The target is an ArsR/SmtB family metalloregulator from Cobetia, possibly just one domain of this transcription factor. Its site combines helical surfaces, charged loops and a little strand. The binder is a 119-residue nanobody.

Target sequence: MTPLQVFKCLAEDTRLTVVQLLAQMEELCVCEFIWLLEQRAMPISQPKVSRHLAQLRDAGLLTSQRRGQWVHYRLAPDLPAWCHQILATLCQANAREVSRWVAWLETMPNRPVRCC

Starting nanobody: EVQLVESGGGLVQPGGSLRLSCAASGFTLSRHYMSWVRQAPGKGLEWVSYISGREGTTNYADSVKGRFTISRDNSKNTLYLQMNSLRAEDTASYYCARVYHFSDVAAVWGQGTLVTVSS

Here is the predicted structure of the unmutated complex.
């Protein structure tokens, strides 16, 4: 995985939002991403979110696990150190927005530990 | 508001034990990456221990392996550091931190709790 591949994959607002959230939160599901984007007044269909998540996974940035009817995503455990540093620096630079997004997720109705 | 509040520090003799607590509010602790970090007087920050959110994978600095144990109680939204066989070099302010994935960069810091190991 090259720096160019990573930056090309992150050059989209939905994908950039996803990785910033997962840099702070270990695991999220599709419904949490959709709900957050609605709070940002950026509604998106489930198929389009799923395509973005697949792009991130295929690039090696995410891994996924099916739990019941939902797929859950996390940052890939084998990400190189430079990727972790880029994501951490990005989150620090965008700290106000990311903190707002994390706080919104804590208010999601019927948000169990798992989105099922 | 997001907060981390450490407690349980104090004066202890070499070979003694202490258990530090870190109460988290404003977020679900088990959904985040958490670490303990310490700072000895006049020195820089030293990472001590890490725990991943849901799966609870732990890791330790070589200087504390076998003596310190990180754990958490999700029902109390509280992180712990059990410190056994304490040594003079463990004297430091201990900070609980919410950190980015496998990073030395903290998103949220606690206020710290002082541990003094002295005969």
């Amino acid at each position: 995985m090259t720096p160019l591949q990573v930056f090309k994959c992150l050059a989209e607002d939905t994908r950039l939002t996803v990785v910033q959230l997962l840099a702070q939160m270990e695991e999220l599901c599709v419904c949490e991403f959709i709900w957050l984007l609605e709070q940002r007044a950026m509604p998106i269909s489930q198929p389009k979110v799923s395509r973005h998540l697949a792009q991130l996974r295929d690039a090696g940035l995410l891994t996924s696990q099916r739990r019941g009817q939902w797929v859950h995503y996390r940052l890939a455990p084998d990400l190189p150190a430079w990727c972790h540093q880029i994501l951490a620096t990005l989150c620090q630079a965008n700290a106000r927005e990311v903190s707002r997004w994390v706080a919104w997720l804590e208010t999601m109705p019927n948000r169990p530990v798992r989105c099922c | 508001e997001v907060q981390l509040v450490e407690s349980g520090g104090g004066l202890v003799q070499p070979g003694g034990s202490l258990r530090l607590s870190c109460a988290a509010s404003g977020f679900t602790l088990s959904r985040h990456y958490m670490s303990w970090v310490r700072q000895a007087p006049g020195k820089g920050l030293e990472w001590v221990s890490y725990i991943s959110g849901r799966e609870g994978t732990t890791n330790y600095a070589d200087s504390v392996k076998g003596r310190f144990t990180i754990s958490r109680d999700n029902s109390k939204n509280t992180l712990y550091l059990q410190m056994n066989s304490l040594r003079a070099e463990d004297t430091a302010s201990y900070y609980c931190a919410r950190v980015y994935h496998f990073s030395d960069v903290a998103a949220v810091w606690g206020q710290g709790t002082l541990v003094t190991v002295s005969s």

Numbering runs sequentially along each chain, not by an antibody scheme. All structures and effects here are a model's predictions, plausible but untested by experiment. Each round modifies the current lead, initially the starting nanobody.

## Round 1: positions 31, 52 and 100

With leucine in place of Arg31, phenylalanine in place of Ser52 and histidine in place of Tyr100, the binder is predicted to bind far worse. In the lead, Arg31 forms a salt bridge with target Glu32, Ser52 grazes target Glu26, and Tyr100 rests on target Gln24, Ala88, Cys91 and Gln92. The variant has no reliable pose, and no single change can be blamed.

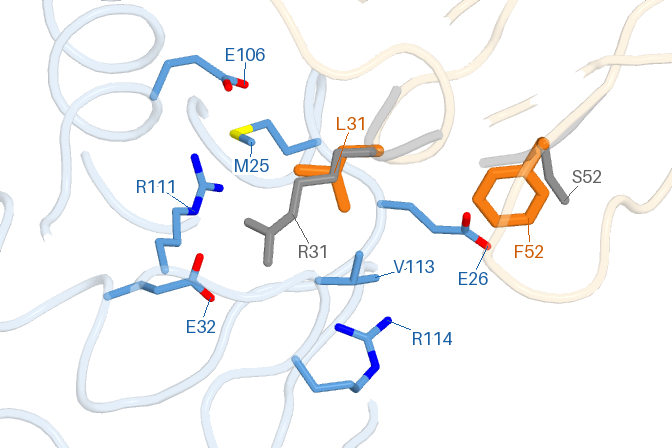
Leu31 and Phe52, overlaid on the earlier pose near target Met25, Glu26 and Glu32, with old side chains gray, new ones orange and target residues blue. Only one of the repeated predictions is pictured each time, with dashes for its possible hydrogen bonds; the text follows the consensus of the predictions, so the two can differ.

## Round 2: positions 28, 31 and 103

Should the binder carry asparagine in place of Thr28, leucine in place of Arg31 and glycine in place of Ser103, its predicted affinity falls. Thr28 hydrogen-bonds to target Glu106, while Ser103 only brushes target Ala88. Disturbing the Thr28 bonds may matter, but the model cannot place this variant with confidence.

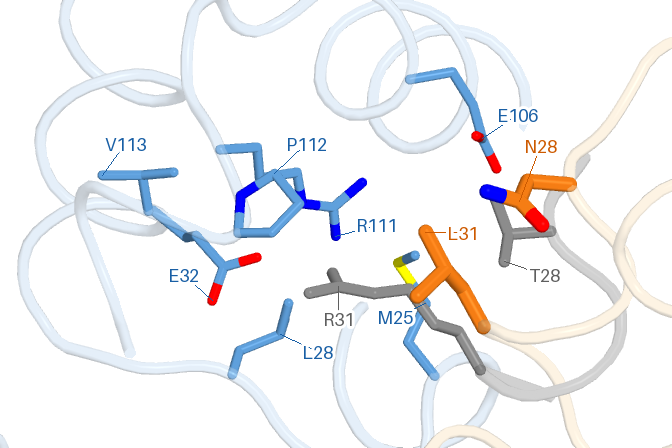
Asn28 and Leu31 near target Met25, Glu32 and Glu106.

## Round 3: position 32

Relative to the current lead, isoleucine in place of His32 lowers predicted affinity. This CDR1 histidine lies against target Met25 and hydrogen-bonds to the backbone of target Gln24. No dependable pose emerges, perhaps because a branched chain fits poorly where a flat ring sat.

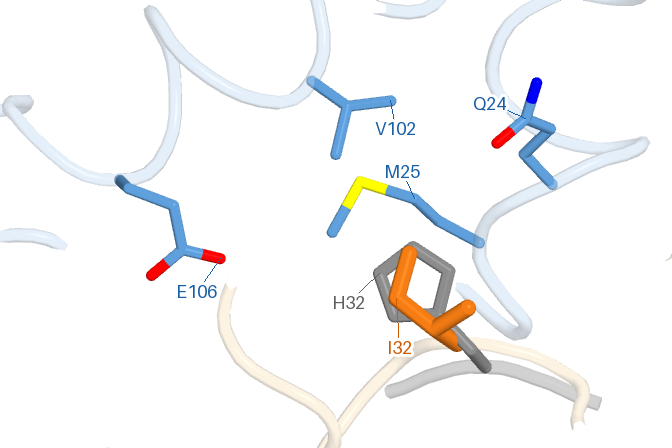
Ile32 beside target Gln24 and Met25.

## Round 4: position 33

As for isoleucine in place of Tyr33, modelled binding ends up worse. The tyrosine, also in CDR1, covers target Ala23, Gln24 and Glu26. Isoleucine's contacts are uncertain, but it probably cannot span the same surface.

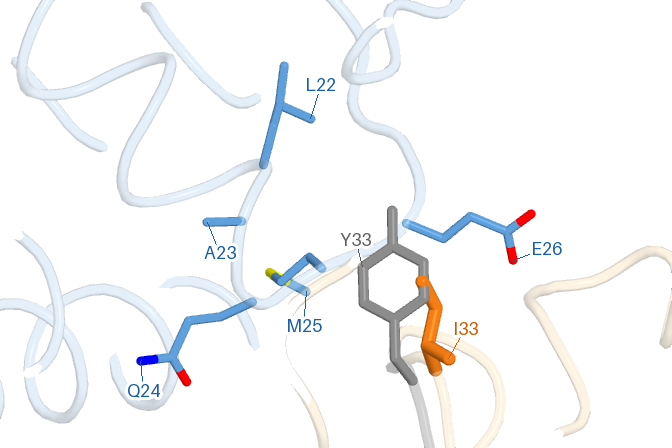
Ile33 near target Ala23, Gln24 and Glu26.

## Round 5: position 31

Should the binder carry methionine in place of Arg31, its affinity is expected to hold roughly steady. The backbone hydrogen bond with target Glu26 survives, and binder Glu55 gains a backbone bond to that residue. The salt bridge to target Glu32 and packing on target Met25, Arg111 and Val113 disappear, but so does a like-charge encounter with Arg111. These effects may cancel. The lead keeps its arginine.

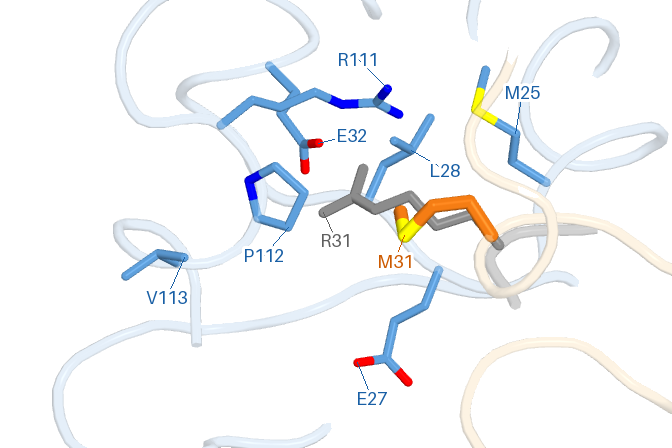
Met31 near target Met25, Glu32 and Arg111.

## Round 6: positions 98, 100 and 101

Against the current lead, isoleucine in place of Arg98, proline in place of Tyr100 and tryptophan in place of His101 sharply lower predicted affinity. In the lead's CDR3, Arg98 hydrogen-bonds to target Gln24, and His101 pairs backbones with target Ala23 while touching target Leu75 and His84. Proline could distort this loop, though the unsettled pose leaves the cause open.

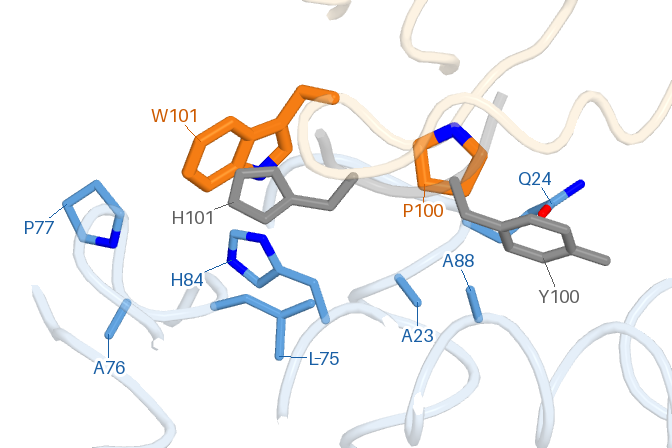
Pro100 and Trp101 near target Ala23, Leu75 and His84.

## Round 7: position 100

With arginine in place of Tyr100, the binder is computed to bind far worse. The tyrosine lies on an uncharged patch that includes target Ala88 and Cys91. No convincing pose remains, suggesting that a flexible, charged chain is a poor substitute for the ring.

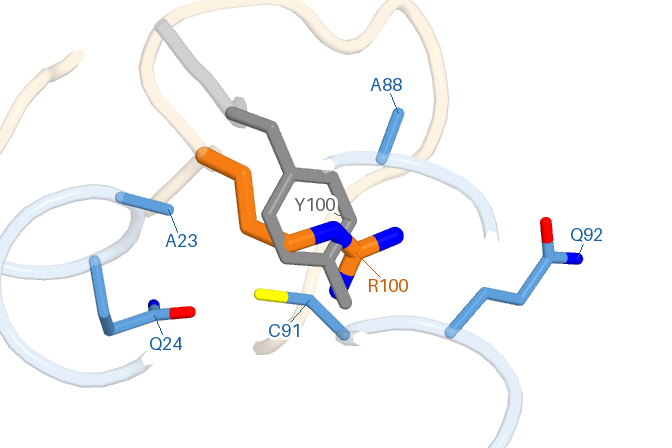
Arg100 near target Gln24, Ala88, Cys91 and Gln92.

## Round 8: position 33

Should the binder carry glutamate in place of Tyr33, its predicted affinity plunges. The variant's placement is unclear, but the change removes the ring and could bring a negative charge beside target Glu26.

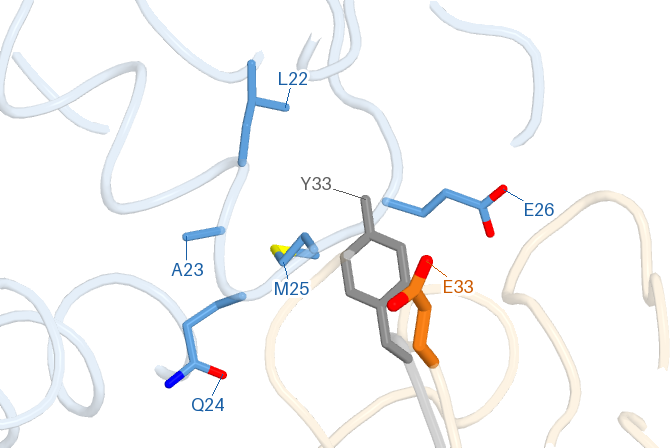
Glu33 near target Ala23, Gln24 and Glu26.

## Round 9: positions 26, 27 and 98

Compared with the current lead, arginine in place of Gly26, glycine in place of Phe27 and tyrosine in place of Arg98 reduce expected affinity. Gly26 and Phe27 scarcely reach target Glu106, although such residues often shape CDR1. Altered loop shape or loss of Arg98's bond to target Gln24 could be responsible; there is no trustworthy pose to decide between them.

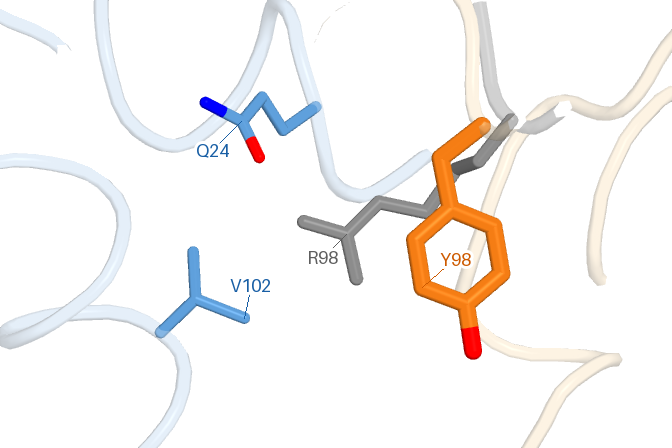
Tyr98 near target Gln24 and Val102.

## Round 10: positions 33, 52 and 54

With histidine in place of Tyr33, aspartate in place of Ser52 and histidine in place of Arg54, modelled binding ends up worse. In the lead, Arg54 bonds through its backbone to target Glu26 and lies against target Arg67 and Arg114 despite their like charge. The new arrangement is unresolved, but Asp52 might repel target Glu26, and His33 offers a smaller ring.

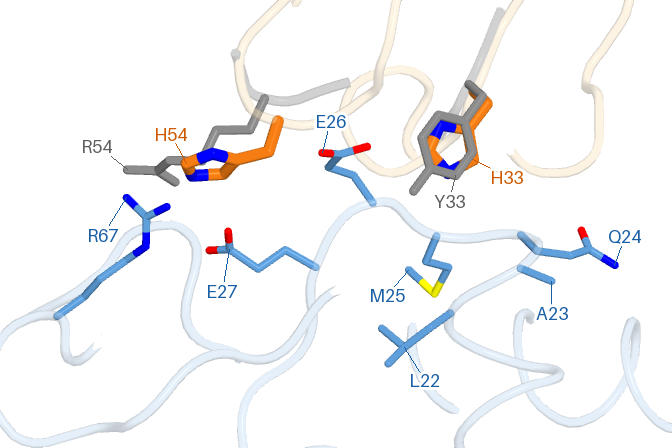
His33 and His54 near target Gln24, Glu26 and Arg67.

## Round 11: positions 27, 30 and 33

Should the binder carry tryptophan in place of Phe27, phenylalanine in place of Ser30 and methionine in place of Tyr33, its predicted affinity falls steeply. Ser30 has no consistent target contact, so the clearest casualty is Tyr33's packing. Without a firm pose, crowding by the two larger residues is also possible.

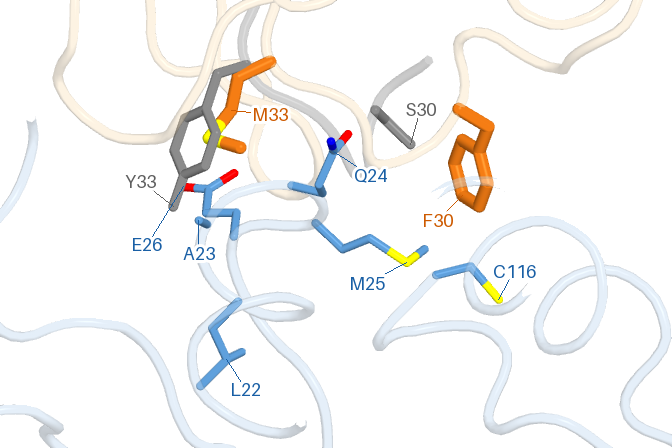
Phe30 and Met33 near target Gln24, Glu26 and Cys116.

## Round 12: position 32

With the current lead as baseline, leucine in place of His32 greatly lowers computed affinity. Like isoleucine, it lacks histidine's ring and yields no secure pose. Hydrophobicity alone seems insufficient beside target Met25.

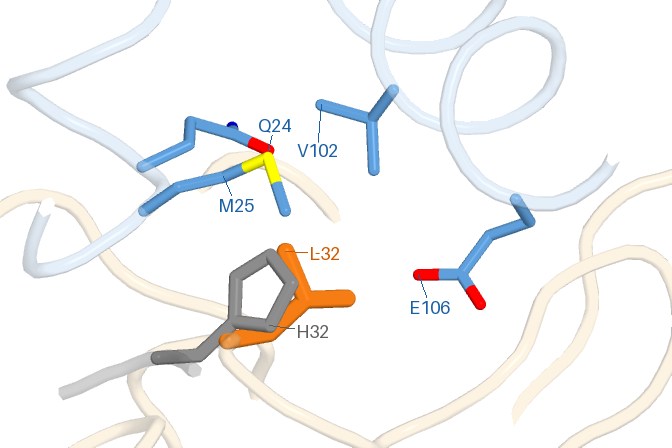
Leu32 beside target Gln24 and Met25.

## Round 13: positions 26, 33 and 102

As for phenylalanine in place of Gly26, asparagine in place of Tyr33 and threonine in place of Phe102, predicted binding ends up far worse. Two aromatic contacts are removed together: Tyr33's and that of Phe102 on target His84. The pose is doubtful, and the individual costs cannot be separated.

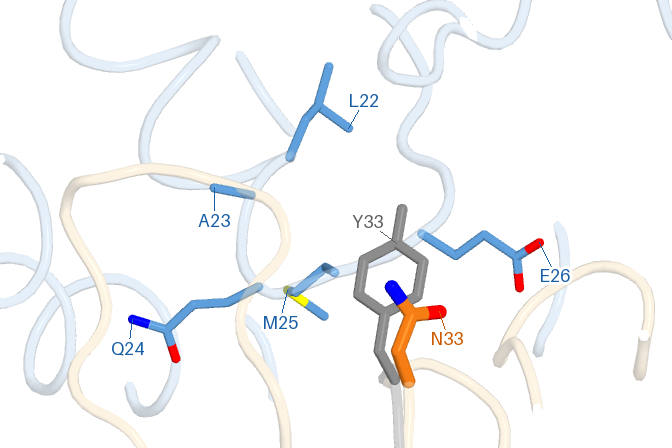
Asn33, overlaid on the earlier pose near target Ala23, Gln24 and Glu26.

## Round 14: position 53

Should the binder carry lysine in place of Gly53, its predicted affinity stays about level. This CDR2 position keeps its backbone bond to target Glu26 and now packs against it too. However, binder Glu55 loses its salt bridge to target Arg74, and binder Arg54 approaches that positive charge. The trade appears even, and the lead retains glycine.

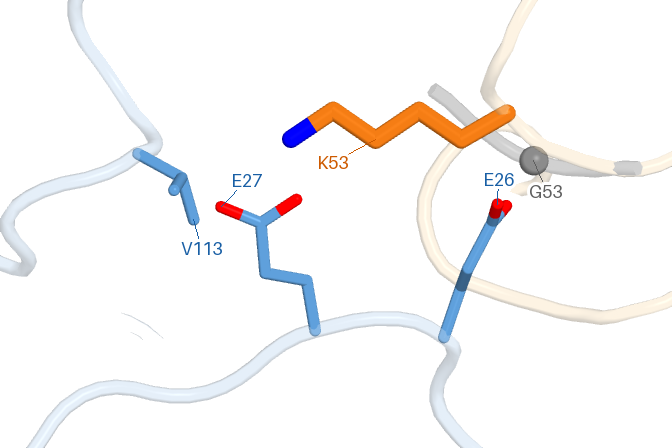
Lys53 near target Glu26, Glu27 and Val113.

## Round 15: position 32

Relative to the current lead, phenylalanine in place of His32 raises predicted affinity. The hydrogen bond to target Gln24 gives way to packing across target Gln24, Met25 and Val102, and binder Ser52 gains a hydrogen bond to target Glu26. Given the isoleucine and leucine results, a flat ring seems more important here than hydrogen bonding. Phe32 is carried forward.

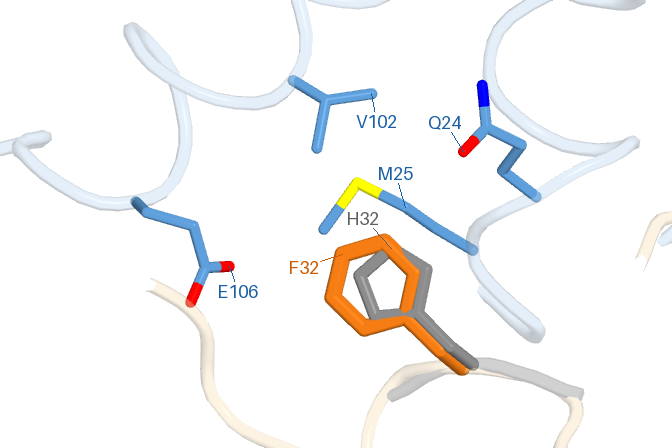
Phe32 among target Gln24, Met25 and Val102.

## Round 16: positions 31, 99 and 107

With aspartate in place of Arg31, threonine in place of Val99 and phenylalanine in place of Ala107, the binder is predicted to bind far better than the current lead. Asp31 turns the like-charge encounter with target Arg111 into a salt bridge and still touches target Met25. It gives up the bonds to target Glu26 and Glu32 and sits near the negative target Glu106. Phe107 spreads over target Gln24, Cys91 and Gln92, where alanine only skimmed Gln24. Thr99, like valine, makes little contact.

Elsewhere, binder Tyr33 pairs backbones with target Gln24, while Tyr100 leaves Gln24 and hydrogen-bonds to target His84. Charge matching and added packing plausibly both help, but neither is tested alone. All three changes are kept.

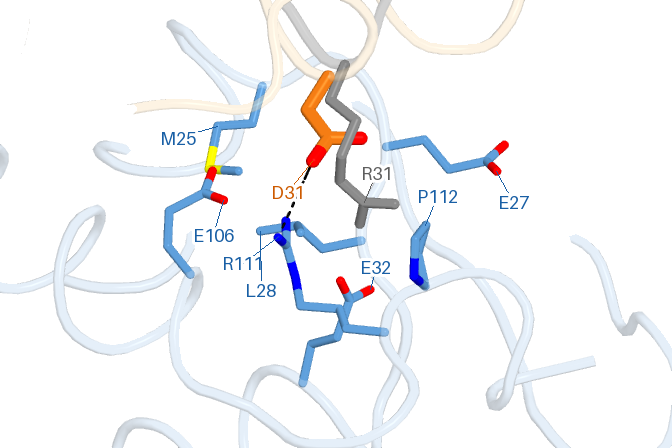
Asp31 near target Met25, Glu32, Glu106 and Arg111.

## What the predictions favor

The best design combines Asp31, Phe32, Thr99 and Phe107. It has a confidently modelled interface and is predicted to bind far better than the starting nanobody.

Final sequence: EVQLVESGGGLVQPGGSLRLSCAASGFTLSDFYMSWVRQAPGKGLEWVSYISGREGTTNYADSVKGRFTISRDNSKNTLYLQMNSLRAEDTASYYCARTYHFSDVAFVWGQGTLVTVSS

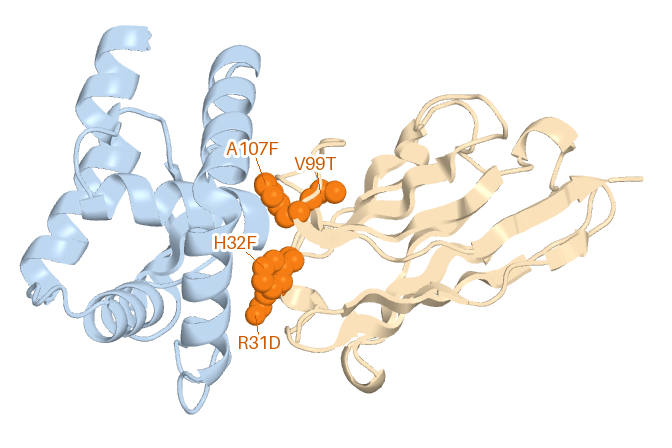
The final complex, with the target pale blue, the binder pale orange and side chains that differ from the start as orange spheres.

The predictions favor aromatic rings around target Ala23 to Glu26 and the helix bearing target His84, Ala88 and Cys91. Single changes support phenylalanine at binder position 32 and tyrosine at 33 and 100, whereas Phe107 has support only in combination.

Polar contacts surround these rings. Binder Thr28 bonds to target Glu106, positions 52 to 55 to target Glu26, Arg98 to target Gln24, and the His101 backbone to target Ala23. Salt bridges join binder Asp31, Arg54 and Glu55 to target Arg111, Glu32 and Arg74, respectively. Positions 31 and 53 show some tolerance, accepting methionine and lysine with little predicted effect.

The choices the model most clearly disfavors are branched aliphatic chains at binder position 32, isoleucine or glutamate at 33, and arginine at 100, each of which removes a ring that lies against the target.